# Antibody substitutions against ribosome-binding factor A

The target is ribosome-binding factor A from Entomospira, possibly a single domain of it: MNTRRQQRLASTIEQTIMLAISQGEIKDPRVKSEIVITEIDLARDMSQVKVYVGSYLSKDELERAVEGLNSASGLMRSILGRVLQTKQTPRPIFIMDERLKEGFYLGKKIVQANRAAGITEEDVKKAQAEGFGQE

Starting antibody Fv, numbered sequentially along each chain: VH: EVQLVESGGGLVKPGGSLKLSCAASGFTFSNYAMSWVRQSPEKRLEWVATIYASGSQTYYPDSVKGRFTISRDNAKNTLYLQMSSLRSDDTAIYYCTRISRGSRSMDYWGQGTILTVSS VL: DIVVTQSPKFMSTSAGDRVSITCKARQDVRSFLNWYQQKPGQSPKLLIYRASIRHTGVPDRFTGSGSGTDFTLTISSVQSEDVADYFCQQSFLYPFTFGAGTKLELK

Computed backbone of the complex, before any changes:
Amino acid sequence: MNTRRQQRLASTIEQTIMLAISQGEIKDPRVKSEIVITEIDLARDMSQVKVYVGSYLSKDELERAVEGLNSASGLMRSILGRVLQTKQTPRPIFIMDERLKEGFYLGKKIVQANRAAGITEEDVKKAQAEGFGQE
Amino acid sequence: EVQLVESGGGLVKPGGSLKLSCAASGFTFSNYAMSWVRQSPEKRLEWVATIYASGSQTYYPDSVKGRFTISRDNAKNTLYLQMSSLRSDDTAIYYCTRISRGSRSMDYWGQGTILTVSS
Amino acid sequence: DIVVTQSPKFMSTSAGDRVSITCKARQDVRSFLNWYQQKPGQSPKLLIYRASIRHTGVPDRFTGSGSGTDFTLTISSVQSEDVADYFCQQSFLYPFTFGAGTKLELK
């Protein structure tokens, strides 16, 4: 396998997808412009490309965004086809980056619960200030 | 808790080679993309390499492409930067950085290690 | 490459003053603009990510704003510990690029 060529194609695919998501080309309301790609895995035969995504959004919001991205897979494949100019255009498959569960996931859960109560940032800062001694 | 500790800097003549290491602790290293960033004597910051968590994808700017190789050993929680064909304008402090999975920001930085390329 | 241009290069101010530092990207980076603080003799530290979100432990007096191409870091009441270099950085597309920096000093 030509690893250099595969890496160049994966780079083009990643940047094309980032632009498409960020520019609102995907009309599904579940797809947020704040999603980031955290891993990309292009199949050697160009049949598919696995695109792992993360965000500072809640797990539920990210999960819904992934569903929206996959429902728009055909549109995304069409966008890739215009950019890559290869014989075969890989089918993108969007996957939630489950590795967000560690410390990040716990922190986001706390922040989101606080926002639902309506006084989130001030409560979190108070807890942090007790460890910083900022008076 | 997150700690990144660079080592391996030193004085090298032009055309030489050097390998930097970064020991990571306080987080699950294998879950994070990692980068190297350098700071020139004029204090300009330049991103020089990124490697994704699995090691499957790497990125470089044109200034170092072909001369620098980023790699990682997830079993040893260590990030590497192999540098070759060094030039005087590679003289800098080299920082190991962690890439946030939620924002693509460099959320933690090591203390840095110094590379000097001088004849 | 997405060049980001930072101004001013240098700022001398009094404690308690409100200061602003601007960062302009040559092309649209959405909200993928980060701010870093580097105090004398220290490594850079993340201050603001995604244009406007404070990193853990960053005081309220630091606020980030903007989207697209024009971004601002504001310090609402400068403290002596805020003497530092400040850098913006876009993380939208590779290569990631930094501004040239702003040095903040107190009179």

Every structure and binding outcome here is computed, and none is measured.

## Step 1: heavy S54N, light S31R and F32N

Do these substitutions make the binder less effective?

Prediction: Yes, less effective. In CDR-H2, heavy Asn54 keeps one hydrogen bond to target Glu39 but loses the backbone bond serine made. In CDR-L1, light Phe32 packed against target Met18 and Val36, whereas asparagine only grazes Val36, probably leaving a hydrophobic patch uncovered. Light Arg31 finds no steady partner.

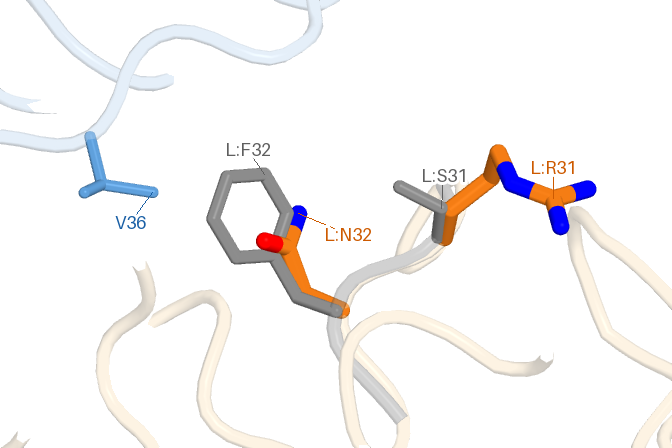
Light F32N and S31R near target Val36, with old side chains gray, new ones orange and target residues blue. Throughout, dashed lines are the polar contacts of just the one model drawn; the text counts only contacts that most of the models share.

## Step 2: heavy S54M, light I53Q and F92S

Which binds more tightly, this variant or the best design so far?

Prediction: The best design so far, by a wide margin. Heavy Met54 rests against target Glu39 without hydrogen bonding, and light Gln53 loses isoleucine's contact with target Tyr56. In CDR-L3, light Ser92 seems too small and polar to replace phenylalanine against target Met18, Leu19 and Ser22. The pose also shifts.

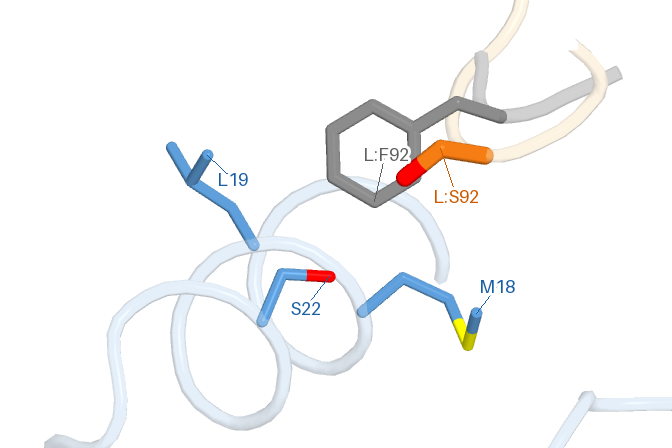
Light F92S beside target Met18, Leu19 and Ser22.

## Step 3: heavy Y52H, S103Y and R104N

After these substitutions, how well does the antibody bind?

Prediction: Probably far less well. Heavy Tyr52 hydrogen-bonded to target Glu14, and heavy Arg104, in CDR-H3, formed a salt bridge with it. Replacing both partners may be the problem, as may tyrosine's bulk at heavy 103. The variant cannot be placed reliably, so its contacts are unknown.

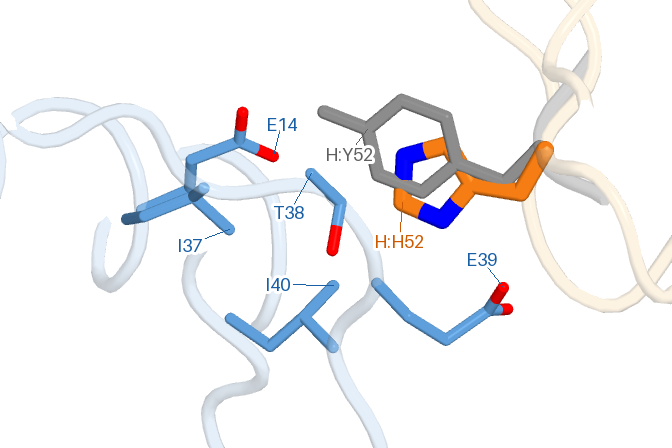
Heavy Y52H, laid onto the earlier pose, near target Glu14 and Glu39.

## Step 4: heavy G102Y, light F92Y

What happens to affinity when these tyrosines are introduced?

Prediction: Affinity falls. Heavy Tyr102 preserves glycine's backbone bond to target Tyr56 and adds packing there. Light Tyr92 gains a hydrogen bond to target Ser22 but stops packing against Met18, a nonpolar contact that may be worth more.

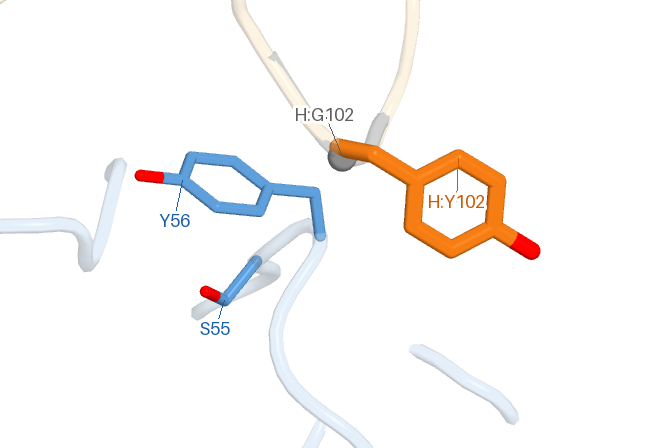
Heavy G102Y beside target Ser55 and Tyr56.

## Step 5: heavy S103T, light R30T

Is this variant a stronger binder than the best design so far, or a weaker one?

Prediction: A stronger binder, and both substitutions carry forward. Heavy Ser103 only brushed target Val36; threonine, with its extra methyl group, packs against target Tyr56. Light Thr30 still touches target Ser22, though without arginine's hydrogen bond to its backbone. Heavy Arg101 also gains a salt bridge to target Asp97. Either substitution could be responsible.

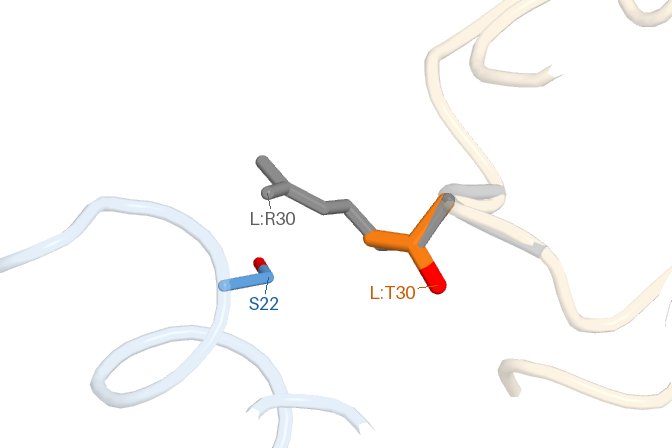
Light R30T beside target Ser22.

## Step 6: heavy Y52R, light L93M

Does this pair make the binder less effective?

Prediction: Yes, much less effective. Heavy Arg52 turns tyrosine's hydrogen bond with target Glu14 into a salt bridge and bonds to the backbone of target Ile37 and Thr38. However, light Met93 gives up most of leucine's packing on target Gln15 and Leu19, and contacts with target Gln7, Met18 and Tyr56 disappear elsewhere. These losses apparently outweigh the new bonds.

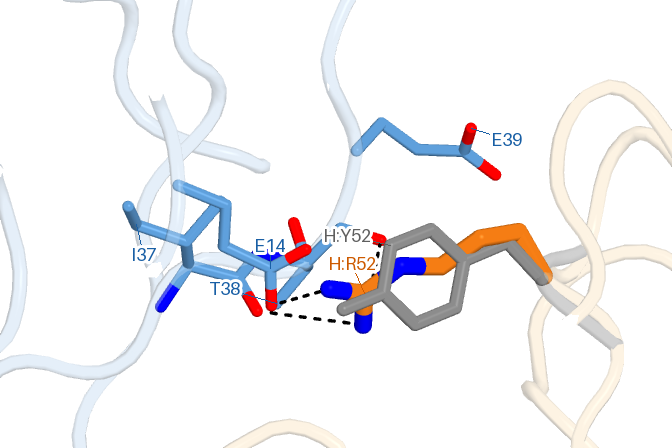
Heavy Y52R among target Glu14, Ile37, Thr38 and Glu39.

## Step 7: heavy Y52K, light F92L

Compare this variant with the best design so far: which binds more tightly?

Prediction: The variant, so both substitutions are kept. Heavy Lys52 forms a salt bridge with target Glu14 and retains packing on Thr38. Light Leu92 stays hydrophobic but touches target Met18, Leu19 and Ser22 more lightly than phenylalanine. The charge pairing may help, although arginine's variant made it too and fared badly, so charge cannot be the whole explanation.

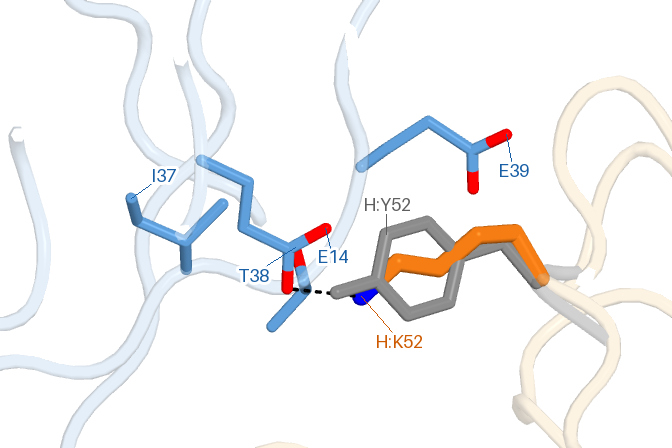
Heavy Y52K among target Glu14, Ile37, Thr38 and Glu39.

## Step 8: heavy R101D, light L93D

With these aspartates, how well does the antibody bind?

Prediction: Probably less well than before. Heavy Asp101 removes a like-charge encounter with target Arg99 but forfeits the salt bridge to Asp97, resting instead against target Thr38 and Leu100. Light Asp93 trades packing on target Gln15 for a hydrogen bond, and the pose shifts. Both sites may prefer a longer, more hydrocarbon-rich side chain.

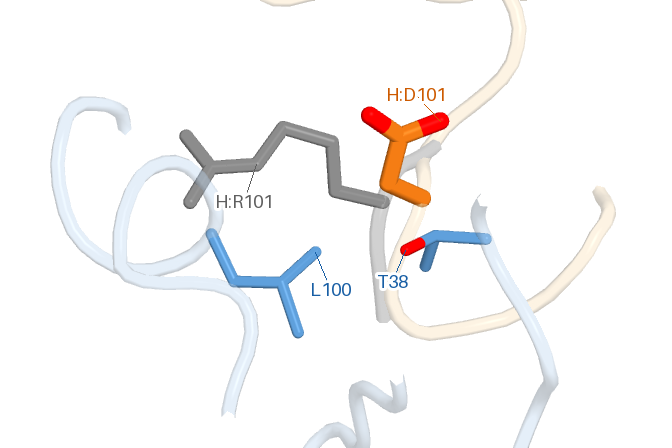
Heavy R101D beside target Thr38 and Leu100.

## Step 9: heavy T58I and Y59A, light T30A

What do these substitutions do to affinity?

Prediction: Affinity holds about steady, and they are not kept. Heavy Ala59 loses tyrosine's packing on target Ser11 and its hydrogen bond to Glu14, but heavy Gln57 and light Tyr94 now bond to that glutamate, perhaps compensating. Heavy Ile58 only skims target Gln7 and Ser11, and light Ala30 loosens the contact with target Ser22.

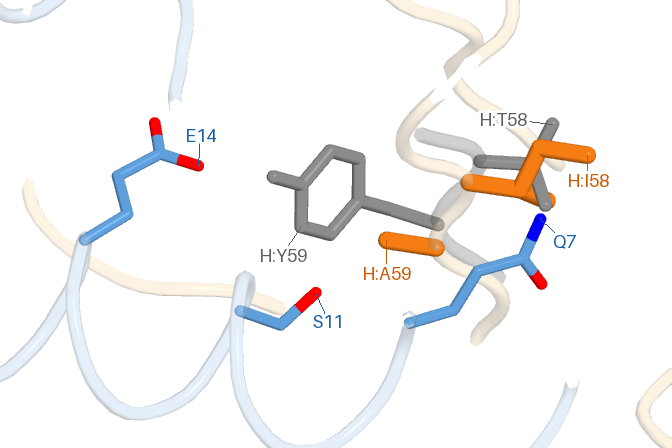
Heavy Y59A and T58I near target Gln7, Ser11 and Glu14.

## Step 10: heavy F27Y and Y59F, light Y94D

Which better describes this variant, a stronger binder or a weaker one?

Prediction: A weaker one. Heavy Phe59 still packs against target Ser11 but lacks the hydroxyl that bonded to Glu14. Light Asp94 loses tyrosine's packing and backbone bond with target Gln15, and the pose moves. Since removing heavy Tyr59 was tolerated in step 9, light Asp94 is the likelier cause. Heavy 27, in CDR-H1, remains peripheral.

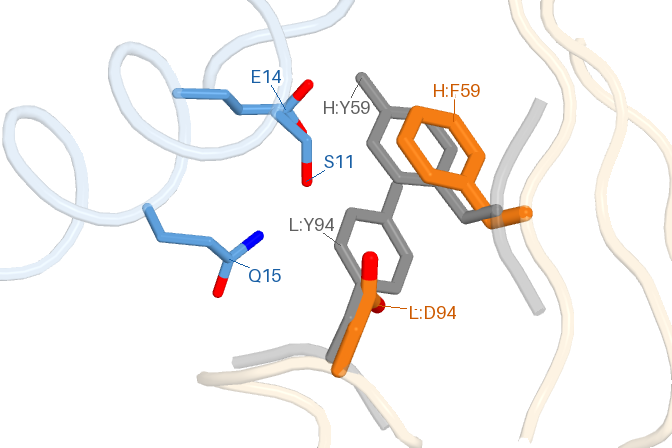
Heavy Y59F and light Y94D near target Ser11, Glu14 and Gln15.

## Step 11: heavy S56T, light L93A

Is the binder less effective with these substitutions?

Prediction: Yes, less effective. Heavy Thr56 has a hydroxyl yet loses serine's hydrogen bond to target Glu39, perhaps because branching changes its orientation. Light Ala93 scarcely reaches target Gln15, which leucine packed against.

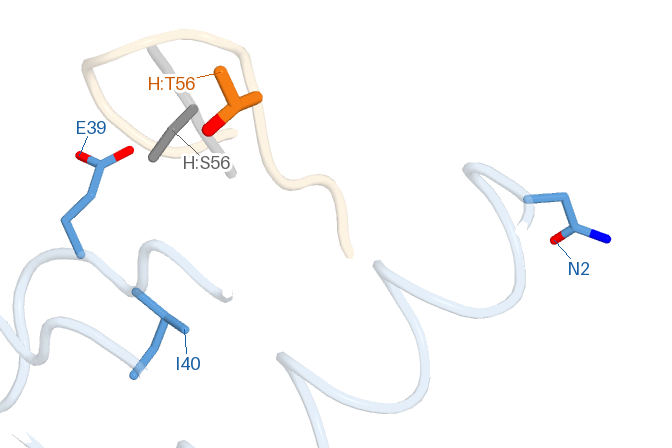
Heavy S56T near target Glu39 and Ile40.

## Step 12: light R50K and Y94V

Between this variant and the best design so far, which binds more tightly?

Prediction: The best design so far. In CDR-L2, light Lys50 keeps contact with target Tyr56 but drops arginine's hydrogen bonds to the backbone of target Ser33 and Glu34. Light Val94 preserves the contacts with target Gln15. The pose shifts, and heavy framework contacts with target Gln128 and Phe132 vanish, which may contribute.

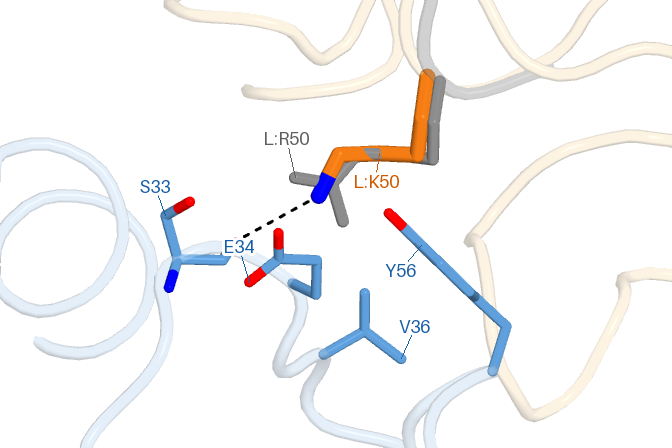
Light R50K near target Ser33, Glu34, Val36 and Tyr56.

## Step 13: light F32V and L93F

After this pair, how well does the antibody bind?

Prediction: Probably far less well. Light Val32 is hydrophobic but appears too short to cover target Met18, Ser22 and Val36 as phenylalanine did. Light Phe93 packs against target Leu19 instead of Gln15. As in step 1, losing the ring at light 32 accompanies a decline.

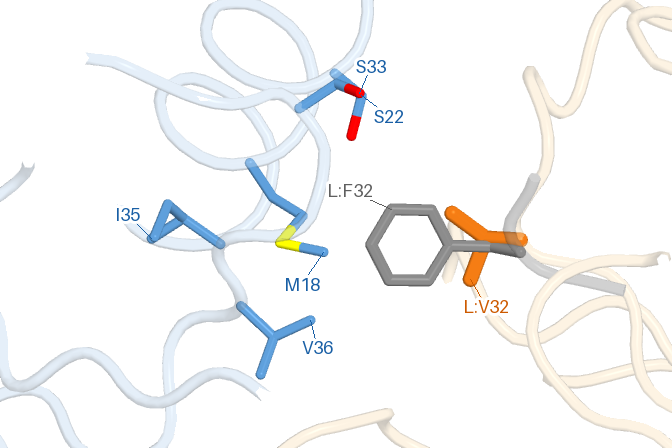
Light F32V near target Met18, Ser22 and Val36.

## Step 14: heavy R101K, light L92Q

How does affinity respond to these substitutions?

Prediction: Affinity falls. Heavy Lys101 keeps the positive charge but only brushes target Asp97, losing the salt bridge. Light Gln92 hydrogen-bonds to target Ser22, placing a polar amide where leucine touched Met18 and Leu19. The pose shifts and sheds framework contacts, so the cause is uncertain.

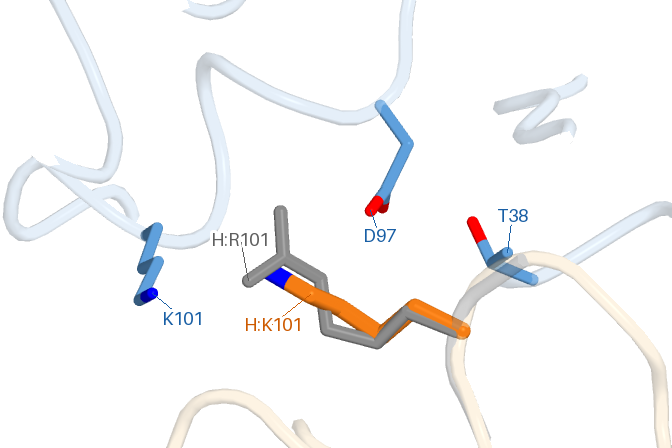
Heavy R101K near target Thr38, Asp97 and Lys101.

## Step 15: heavy F27E and Q57I, light R50S

Is this variant a stronger or a weaker binder than the best design so far?

Prediction: A stronger binder, and all three substitutions carry forward. Heavy Gln57 lay against target Gln7 and Ala10; isoleucine packs against Ala10 and Ile40, a plausible hydrophobic match. Light Ser50 gives up arginine's backbone bonds to target Ser33 and Glu34 but hydrogen-bonds to Tyr56, so those earlier bonds look dispensable. Heavy Glu27 makes no lasting contact. The individual contributions cannot be separated.

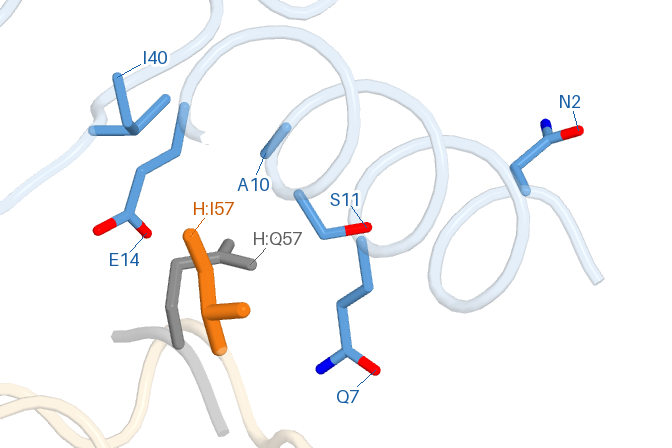
Heavy Q57I near target Gln7, Ala10 and Ile40.

## Step 16: heavy K52Y and R101L

Do these substitutions render the binder less effective?

Prediction: No, about equally effective, and neither is kept. Heavy Tyr52 replaces the salt bridge to target Glu14 with a hydrogen bond and broader packing. Heavy Leu101 loses a hydrogen bond to the backbone of target Arg99, but avoids its charge and packs against target Thr38, Arg99 and Leu100. Together, these positions apparently tolerate uncharged residues that pack well.

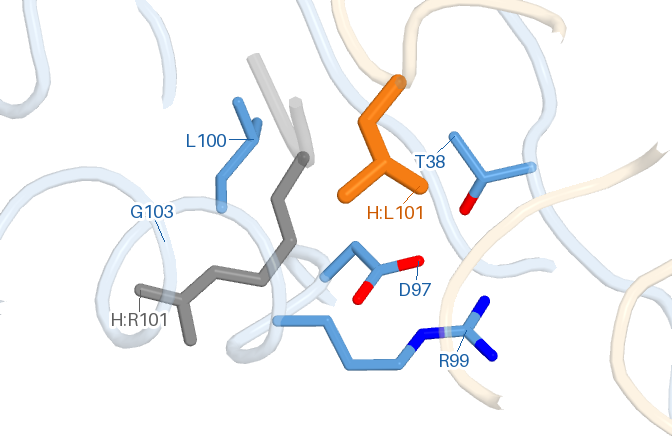
Heavy R101L near target Thr38, Arg99 and Leu100.

## Step 17: heavy E27F, light T30L

Which binds more tightly, this variant or the best design so far?

Prediction: The best design so far, by a large margin. Heavy Phe27 just grazes target Tyr105, and light Leu30 touches target Ser22 as threonine did. Elsewhere, light Ser50 loses its bond to target Tyr56, and some packing on target Ser22 and Thr38 disappears. The contacts at the substituted positions do not explain so large a drop.

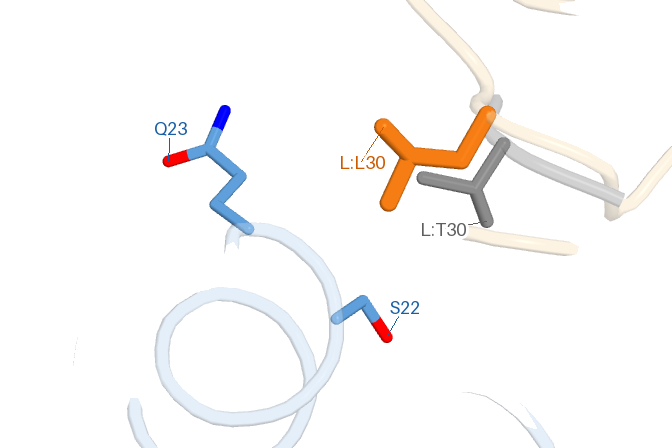
Light T30L beside target Ser22 and Gln23.

## The resulting design

The overall best comes from step 15 and is predicted to bind far better than the start, with a confidently modelled interface. It carries heavy F27E, Y52K, Q57I and S103T, and light R30T, R50S and F92L.

Final sequence: VH: EVQLVESGGGLVKPGGSLKLSCAASGETFSNYAMSWVRQSPEKRLEWVATIKASGSITYYPDSVKGRFTISRDNAKNTLYLQMSSLRSDDTAIYYCTRISRGTRSMDYWGQGTILTVSS VL: DIVVTQSPKFMSTSAGDRVSITCKARQDVTSFLNWYQQKPGQSPKLLIYSASIRHTGVPDRFTGSGSGTDFTLTISSVQSEDVADYFCQQSLLYPFTFGAGTKLELK

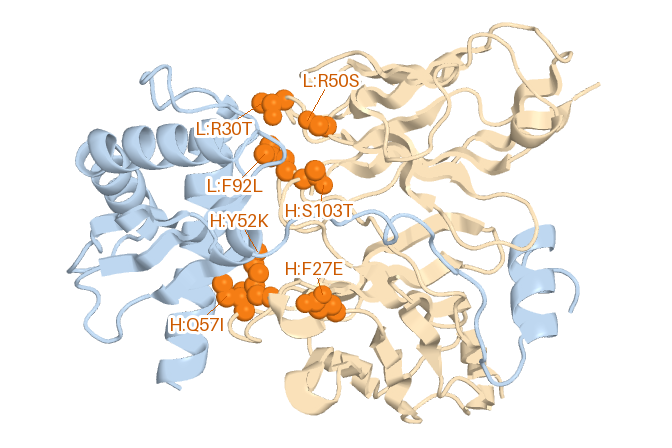
The final complex, with the target pale blue, the binder pale orange and side chains that differ from the start as orange spheres.

## What this target wants

Because substitutions always came in groups, these preferences are inferences. At the target's acidic residues, the predictions favor heavy Arg104 and lysine or tyrosine at heavy 52 for Glu14, and serines at heavy 54 and 56 for Glu39.

For packing, they favor light Phe32 and Leu92 over target Met18, light Leu93 and Tyr94 against target Gln15, and heavy Ile57 against target Ala10 and Ile40. Target Tyr56 suits the small heavy Gly102 and Thr103 and light Ser50, alongside light Ile53. Heavy 101 accepts arginine or leucine near target Arg99 and Leu100. Framework contacts around target Gln128 and Phe132 also appear in the model, but no substitution tests them directly.

The predictions argue against shrinking light 32, making light 92 polar, replacing light Leu93, enlarging heavy 54 or 56, and putting aspartate at heavy 101 or light 94. They also caution against assuming that arginine and lysine are interchangeable.